# Substitutions in an antibody Fv against a bacterial cupin

A tyrosine in a loop near the C-terminus stood out in this site on a bacterial cupin type-2 domain-containing protein, with both chains of the starting Fv gathered around it. All structures and binding outcomes here were computed, and none was measured.

Target sequence: MVSETRLFPVADFIQPSEDLPIRSVVLETPESVIVVWYVNPGQEIAAHVHPYGQDTWTILSGTADYFQGNGIVSRIKTNDIAVAKPNQVHGARTVGNSPFIFVSVVAPGGAGYALADK

Starting Fv: VH: QVELVQSGAEVKKPGESLKISCKGSGYSIDDSSFGWVRQAPGKGLEWMGEIRLYKGKTEYSPSFQGQVTISADKSISTAYLQWSSLKASDTAMYYCARITHLYFIFEYWGQGTLVTVSS VL: DIALTQPASVSGSPGQSITISCTGTSSDIGGSNYLSWYQQHPGKAPKLMIYEARQLPSGVSNRFSGSKSGNTASLTISGLQAEDEADYYCSSYVPKQKIYVFGGGTKLTVL

The two are predicted to dock like this:
């Protein structure tokens, strides 16, 4: 018997790493991909774009430098929402002594990617 | 337009040293990671290790730890694979590939360097 | 020792669909979505066909699709064409060991 799970505690998807941050997928559907990120001090999510989708970040904890391309970097912190529309550069480097934790929703599913310059 | 260009084919004898290269272009240099992948004649692909170009951090497959040296010169965007003493069993095609850590994939590949070790 | 098991060969006729399996463990395939598939024609470098278990890179035909269930990943090629004849490798990243593992490869023959 398969019942549809609709509640996903963020804590169940936290995957700390000593070196490279882990892309922890909560749910993937044709409509979106939901990911929890846990990015330790000194770690980085590489600058990239999604050609066919939007990536929306909701920051749960910590602080990071948010890459927007062309050398544009903004400080992002707890309770911020960051939006990268199709082909908008985004990435982050954790600052301070605490992990940077956020939920990413990429919509639609199959948005693609390409690495980009900060 | 990521491009990886490898050094040319090598014919060597057992016991000789060798250093082959992979030059990358196009991209974000800070996120460059070069992986080395071996393919013995008629066999499958084997990951040997990787180096992050600007951090200099190297990871080796347990099967190749101590067998080869992976290094880089970030000023020319080049990764290297080096043997101090080749064996006949090192005869293989050697690919470099750009590893993209966002998804842990071998996204772009060089053309390969054929190394033949025979007496 | 971490290994990804693939069938040595599969075959199909033009226009049919075929599936290539890749079986691992909870430490690799079962534990993450870090699964990718590569196509290699004779004498050529491998080419990325699928990332994150089922995503298509730009320029890859949607005749290729990927899926994952438990410890087994699958690559499906629909509308089989002669140029699909190649070797196919799955690969997984294993975060705890910080290693990449390739499957043994599957030779696809188009009859």
């Amino acid at each position: 018997m398969v019942s549809e799970t609709r509640l996903f505690p963020v804590a169940d998807f936290i995957q700390p790493s000593e070196d490279l941050p882990i892309r922890s997928v909560v749910l993937e559907t044709p409509e979106s991909v939901i990911v929890v990120w846990y990015v330790n001090p000194g770690q980085e999510i590489a600058a990239h774009v999604h050609p066919y989708g939007q990536d929306t970040w909701t920051i749960l904890s910590g602080t990071a430098d948010y890459f927007q391309g062309n050398g544009i970097v903004s400080r992002i912190k707890t309770n911020d929402i960051a939006v990268a529309k199709p082909n908008q550069v985004h990435g982050a480097r954790t600052v301070g002594n605490s992990p940077f934790i956020f939920v990413s929703v990429v919509a639609p599913g199959g948005a693609g990617y390409a690495l980009a310059d900060k | 337009q990521v491009e990886l260009v490898q050094s040319g084919a090598e014919v060597k004898k057992p016991g000789e040293s060798l250093k082959i290269s992979c030059k990358g272009s196009g991209y974000s240099i800070d996120d460059s990671s070069f992986g080395w992948v071996r393919q013995a004649p008629g066999k499958g692909l084997e990951w040997m290790g990787e180096i992050r170009l600007y951090k200099g951090k190297t990871e080796y497959s347990p099967s190749f730890q101590g067998q080869v040296t992976i290094s880089a010169d970030k000023s020319i965007s080049t990764a290297y694979l080096q043997w101090s003493s080749l064996k006949a069993s090192d005869t293989a095609m050697y690919y470099c590939a750009r590893i993209t850590h966002l998804y842990f994939i071998f996204e772009y590949w060089g053309q390969g360097t054929l190394v033949t070790v025979s007496s | 020792d971490i290994a990804l098991t693939q069938p040595a060969s599969v075959s199909g006729s033009p226009g049919q669909s075929i599936t290539i399996s890749c079986t691992g463990t909870s430490s690799d395939i079962g534990g993450s979505n870090y699964l990718s598939w590569y196509q290699q024609h004779p004498g050529k470098a491998p080419k990325l066909m699928i990332y994150e278990a089922r995503q298509l890179p730009s320029g890859v035909s949607n005749r290729f699709s990927g899926s994952k269930s438990g410890n087994t990943a699958s690559l499906t090629i629909s509308g089989l064409q002669a140029e699909d004849e190649a070797d196919y490798y799955c690969s997984s990243y294993v975060p705890k060991q910080k290693i990449y593992v390739f499957g043994g490869g599957t030779k696809l023959t188009v009859l």

HC and LC mark the binder's heavy and light chains, each numbered sequentially. That tyrosine, target Tyr113, met CDR-H3 and the LC framework, while the target loop from Asp19 to Arg23 lay against several CDRs. Each variant was compared with the template, the best design up to that point.

## HC Thr100Val

Against the starting template, the HC Thr100Val variant won on predicted affinity and was carried forward. Either side chain at this CDR-H3 position rested on target Tyr113 and Leu115. Valine replaces a hydroxyl with a methyl while keeping the branched shape, which probably suited those largely nonpolar neighbors.

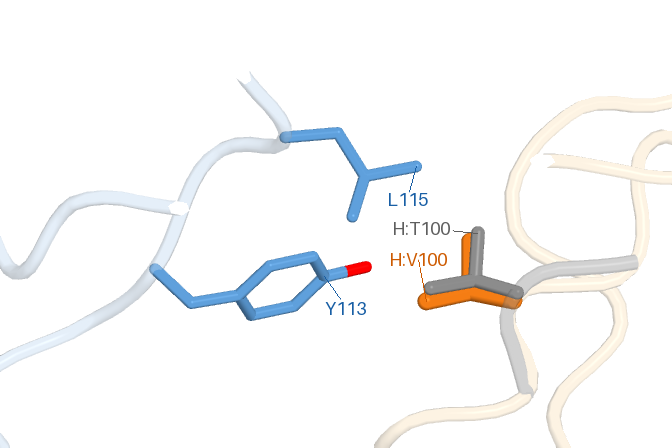
HC Thr100Val, with the old side chain gray, the new one orange, and target Tyr113 and Leu115 blue. These views use one predicted model apiece and draw its polar contacts as dashes; the text follows the consensus of the predictions, so the two can differ.

## HC Tyr54Arg

With HC Tyr54Arg, modelled association was about on par with the template, which stayed. In CDR-H2, tyrosine had grazed target Arg93; arginine formed a salt bridge with target Glu44 but approached target Lys118. Attraction and repulsion may have cancelled.

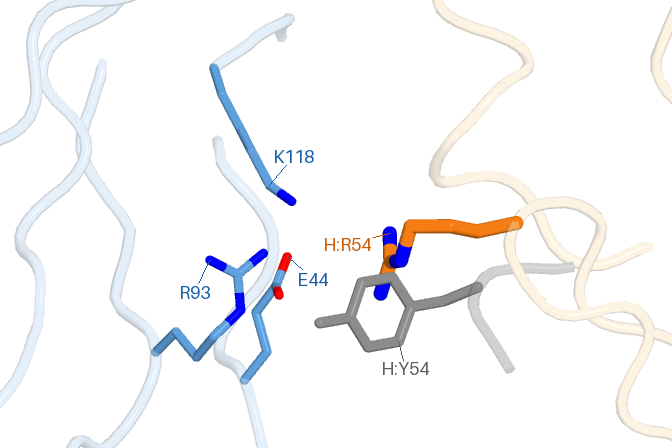
HC Tyr54Arg with target Glu44, Arg93 and Lys118.

## HC Ser28Asn/Arg98Val

The HC Ser28Asn/Arg98Val variant was predicted to bind more loosely and was dropped. In CDR-H1, serine's hydrogen bond to target Asp117 became a backbone one, and asparagine leaned on target Ala116. The CDR-H3 valine lost arginine's faint contact with target Leu115. Gains elsewhere, including a salt bridge from HC Asp31 to target Lys118, evidently did not compensate, though neither substitution could be singled out.

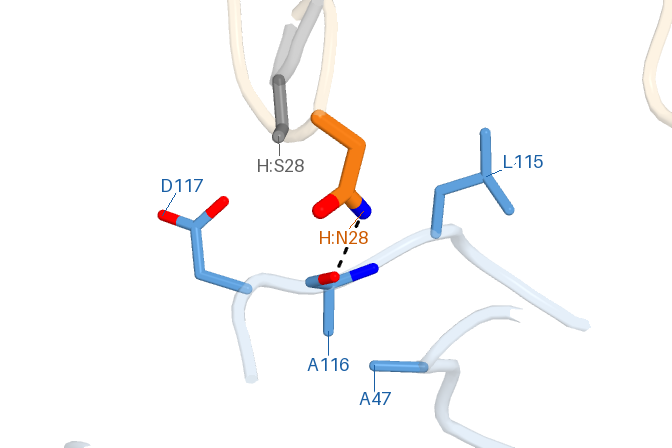
HC Ser28Asn with target Ala47, Leu115, Ala116 and Asp117.

## LC Gly31Asn/Tyr51Ile

After LC Gly31Asn/Tyr51Ile, computed affinity was far lower, so the template stood. Position 31 in CDR-L1 made no lasting target contact either way. Framework position 51 still met target Tyr113, but isoleucine cannot offer ring-to-ring packing, a plausible cause that this pair did not isolate.

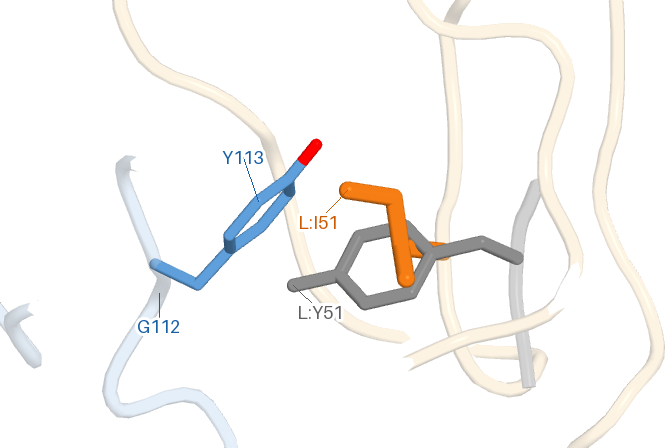
LC Tyr51Ile beside target Gly112 and Tyr113.

## HC Lys57Tyr/Ile105Leu

The HC Lys57Tyr/Ile105Leu variant lost to the template on predicted affinity. Lysine in CDR-H2 had formed a salt bridge with target Asp19, which tyrosine only brushed. Leucine in CDR-H3 kept isoleucine's contact with target Tyr113. Losing the charge pair seemed the likelier cost, even though HC Glu59 no longer sat near the like-charged Asp19, but altered branching could also have mattered.

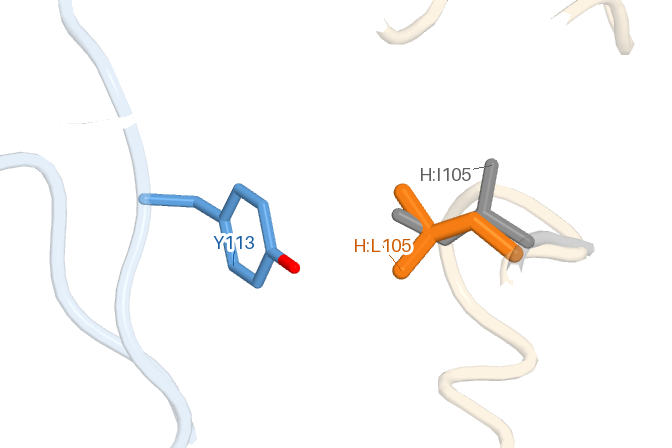
HC Ile105Leu beside target Tyr113.

## LC Gly31Asn/Tyr34Phe

For the binder carrying LC Gly31Asn/Tyr34Phe, modelled association was favored, and both CDR-L1 substitutions entered the template. Asparagine now just reached target Gln15. Phenylalanine stayed against target Ile22 but gave up tyrosine's packing with target Arg23 and the hydrogen bond to its backbone. Perhaps that bond had not repaid the cost of stripping water from the hydroxyl, though the contacts did not settle which substitution helped.

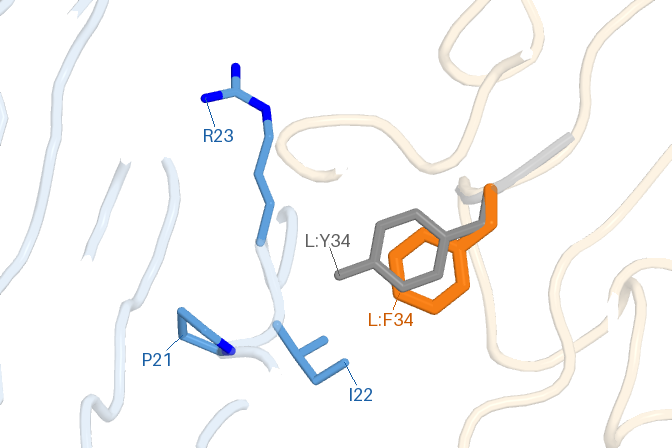
LC Tyr34Phe with target Pro21, Ile22 and Arg23.

## HC Ser28Thr/His101Tyr

With HC Ser28Thr/His101Tyr, the Fv was expected to bind more loosely, and neither substitution was kept. Threonine preserved the hydrogen bond to target Asp117, and tyrosine in CDR-H3 lay against target Leu20 as histidine had. LC Phe34 even gained contact with target Arg23, so the contacts left the decline unexplained.

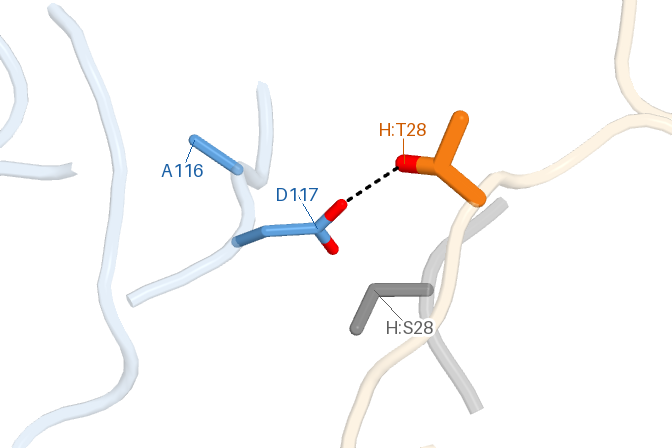
HC Ser28Thr with target Ala116 and Asp117.

## HC Gly56Leu/His101Tyr

After HC Gly56Leu/His101Tyr, predicted affinity was lower than the template's. Neither glycine nor leucine at this CDR-H2 position engaged the target. Tyrosine again met target Leu20, and LC Phe34 again reached target Arg23. Suspicion fell on the shared HC His101Tyr, although replacing a glycine can also strain a loop.

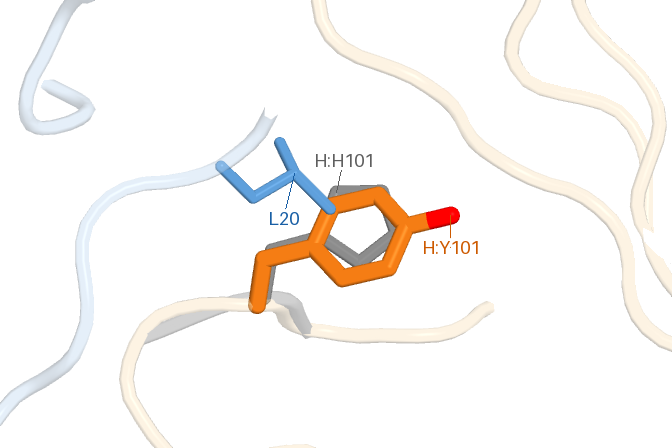
HC His101Tyr beside target Leu20.

## LC Tyr51Val/Glu52Lys

Against the template, the LC Tyr51Val/Glu52Lys variant lost heavily on computed affinity. It could not be placed reliably on the target, so only the old contacts offered clues. Tyrosine had rested on target Tyr113, and the CDR-L2 glutamate had formed a salt bridge with target Arg23. Removing the ring, facing arginine with another positive charge, or both could account for the loss.

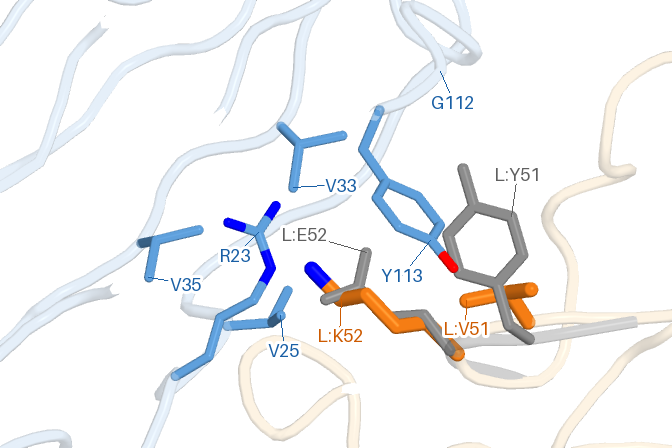
LC Tyr51Val/Glu52Lys laid onto the template's pose, with target residues including Arg23, Val25 and Tyr113.

## HC His101Tyr

With HC His101Tyr alone, predicted association was disfavored relative to the template. Both rings contacted target Leu20, so the reason was not evident; histidine's smaller size or ring nitrogens may have fitted better. This substitution could therefore have contributed to both earlier losses in which it appeared.

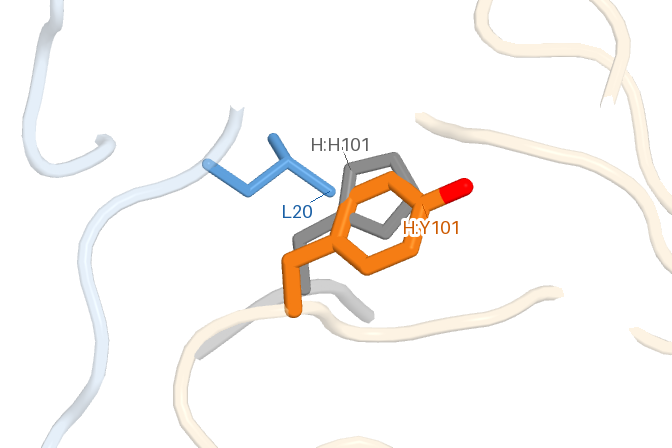
HC His101Tyr with target Leu20.

## HC Ile29Leu

The HC Ile29Leu variant was predicted to bind much like the template and was not adopted. Neither isomer at this CDR-H1 position held a target contact, consistent with a conservative exchange outside the interface.

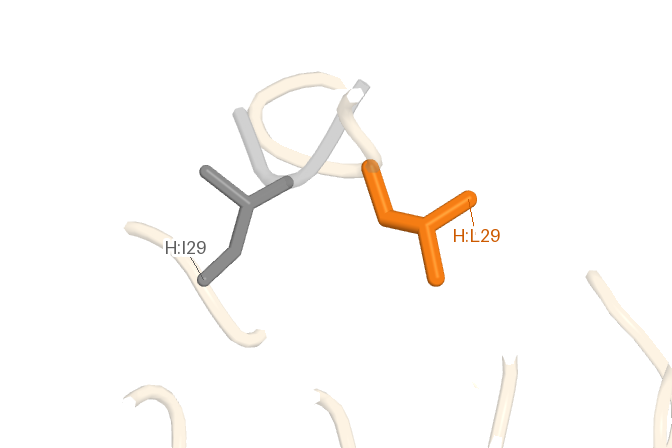
HC Ile29Leu, with no target residue near enough to draw.

## LC Gly30Arg/Pro57Met

After LC Gly30Arg/Pro57Met, computed affinity was higher, and this variant became the template. Position 30 in CDR-L1 remained without a stable target contact, while methionine in CDR-L2 made a glancing one with target Tyr113 that proline had lacked. That hardly explained the gain. Either substitution might have changed its loop's preferred shape.

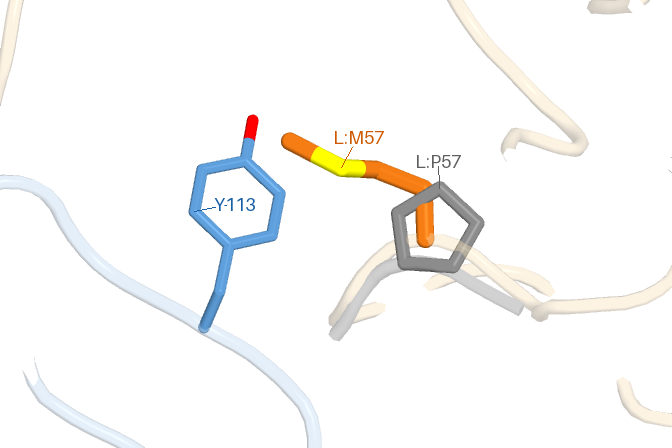
LC Pro57Met near target Tyr113.

## HC Phe104Tyr/Glu107Arg

The HC Phe104Tyr/Glu107Arg variant lost to the template on predicted affinity by a wide margin. No trustworthy binding geometry emerged. In the template's CDR-H3, phenylalanine nestled against target Leu20 and Ile22, while glutamate lay against target Tyr113 and hydrogen-bonded to it. A hydroxyl may have been unwelcome in that nonpolar patch, and arginine's side chain cannot replace glutamate as an acceptor, but the effects were not separated.

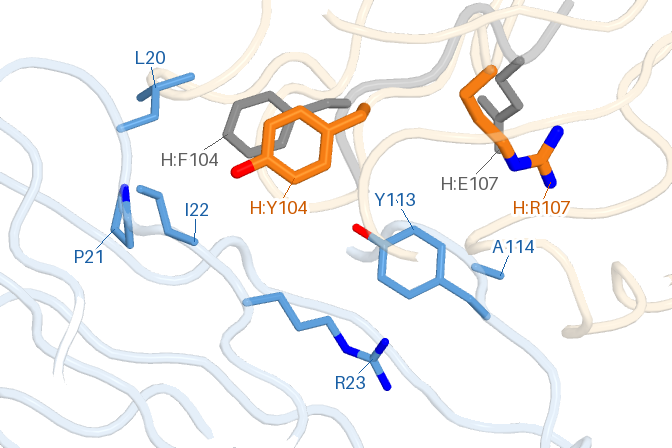
HC Phe104Tyr/Glu107Arg with target residues including Leu20, Ile22 and Tyr113.

## HC Ile29Arg/LC Asn31Ser

For the binder carrying HC Ile29Arg/LC Asn31Ser, modelled association was roughly level with the template, which was retained. Arginine newly skimmed target Asp117, serine lost asparagine's light touch on target Gln15, and LC Met57 settled against target Tyr113. These peripheral changes were presumably small or offsetting.

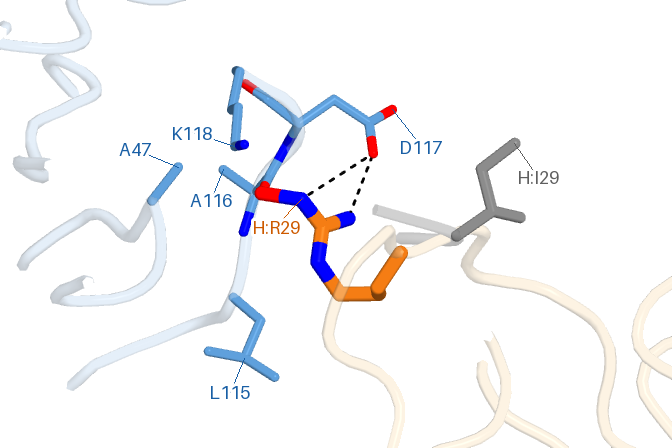
HC Ile29Arg with target Ala47 and Leu115 through Lys118.

## HC Tyr103Trp

With HC Tyr103Trp, the Fv was predicted to bind far more loosely than the template. Tryptophan retained tyrosine's partners, target Arg23 and Tyr113, so no lost contact explained it. The bulkier indole may have fitted poorly at this CDR-H3 position, which touched both target loops.

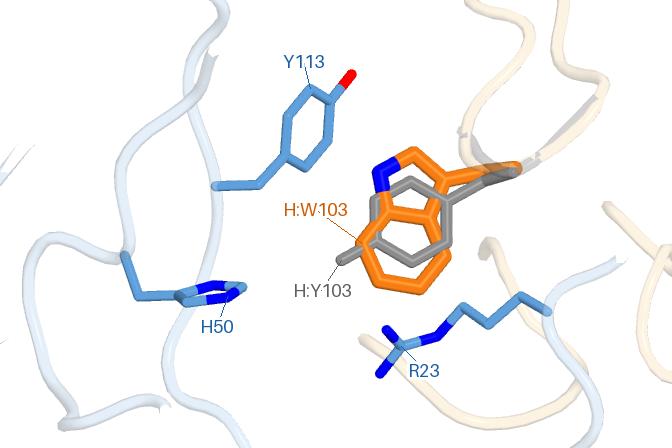
HC Tyr103Trp with target Arg23, His50 and Tyr113.

## HC Thr100Val with LC Gly30Arg/Gly31Asn/Tyr34Phe/Pro57Met

These substitutions made up the best design, whose interface was confidently modelled and whose predicted binding was far better than that of the starting Fv.

Final Fv: VH: QVELVQSGAEVKKPGESLKISCKGSGYSIDDSSFGWVRQAPGKGLEWMGEIRLYKGKTEYSPSFQGQVTISADKSISTAYLQWSSLKASDTAMYYCARIVHLYFIFEYWGQGTLVTVSS VL: DIALTQPASVSGSPGQSITISCTGTSSDIRNSNFLSWYQQHPGKAPKLMIYEARQLMSGVSNRFSGSKSGNTASLTISGLQAEDEADYYCSSYVPKQKIYVFGGGTKLTVL

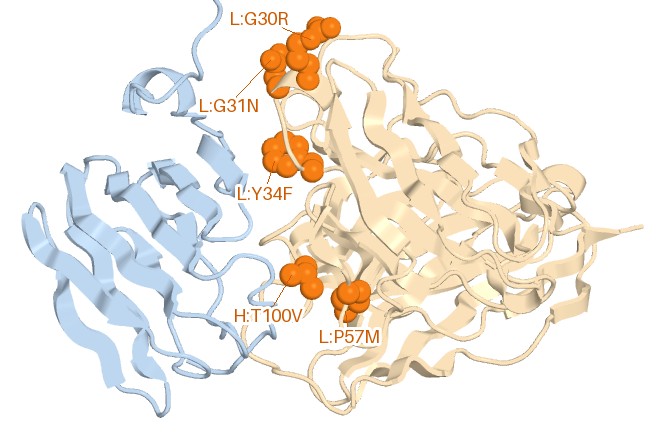
The whole final complex, with the target pale blue, the binder pale orange, and side chains that differ from the start as orange spheres.

The predictions favored a binder that surrounded target Tyr113 with aromatic HC Tyr103 and LC Tyr51, aliphatic HC Ile105 and the acceptor HC Glu107, with nonpolar HC Val100 beside target Leu115. The rings of HC His101, HC Phe104 and LC Phe34 covered target Leu20 and Ile22, and HC Leu102, never varied, met target Trp37 and His48. Complementary charges completed the site: HC Arg52 and Lys57 for target Asp19, LC Glu52 for target Arg23, and LC Arg54 for target Glu28.

The clearest things to avoid were larger rings, namely tyrosine at HC 101 and tryptophan at HC 103. Paired substitutions argued, less decisively, against removing the ring at LC 51, adding a hydroxyl at HC 104, neutralizing HC Lys57, or reversing the charge of LC Glu52 or HC Glu107. Predicted gains came from variants that trimmed a hydroxyl beside nonpolar target residues or altered the rim, leaving the core's shapes and charges intact.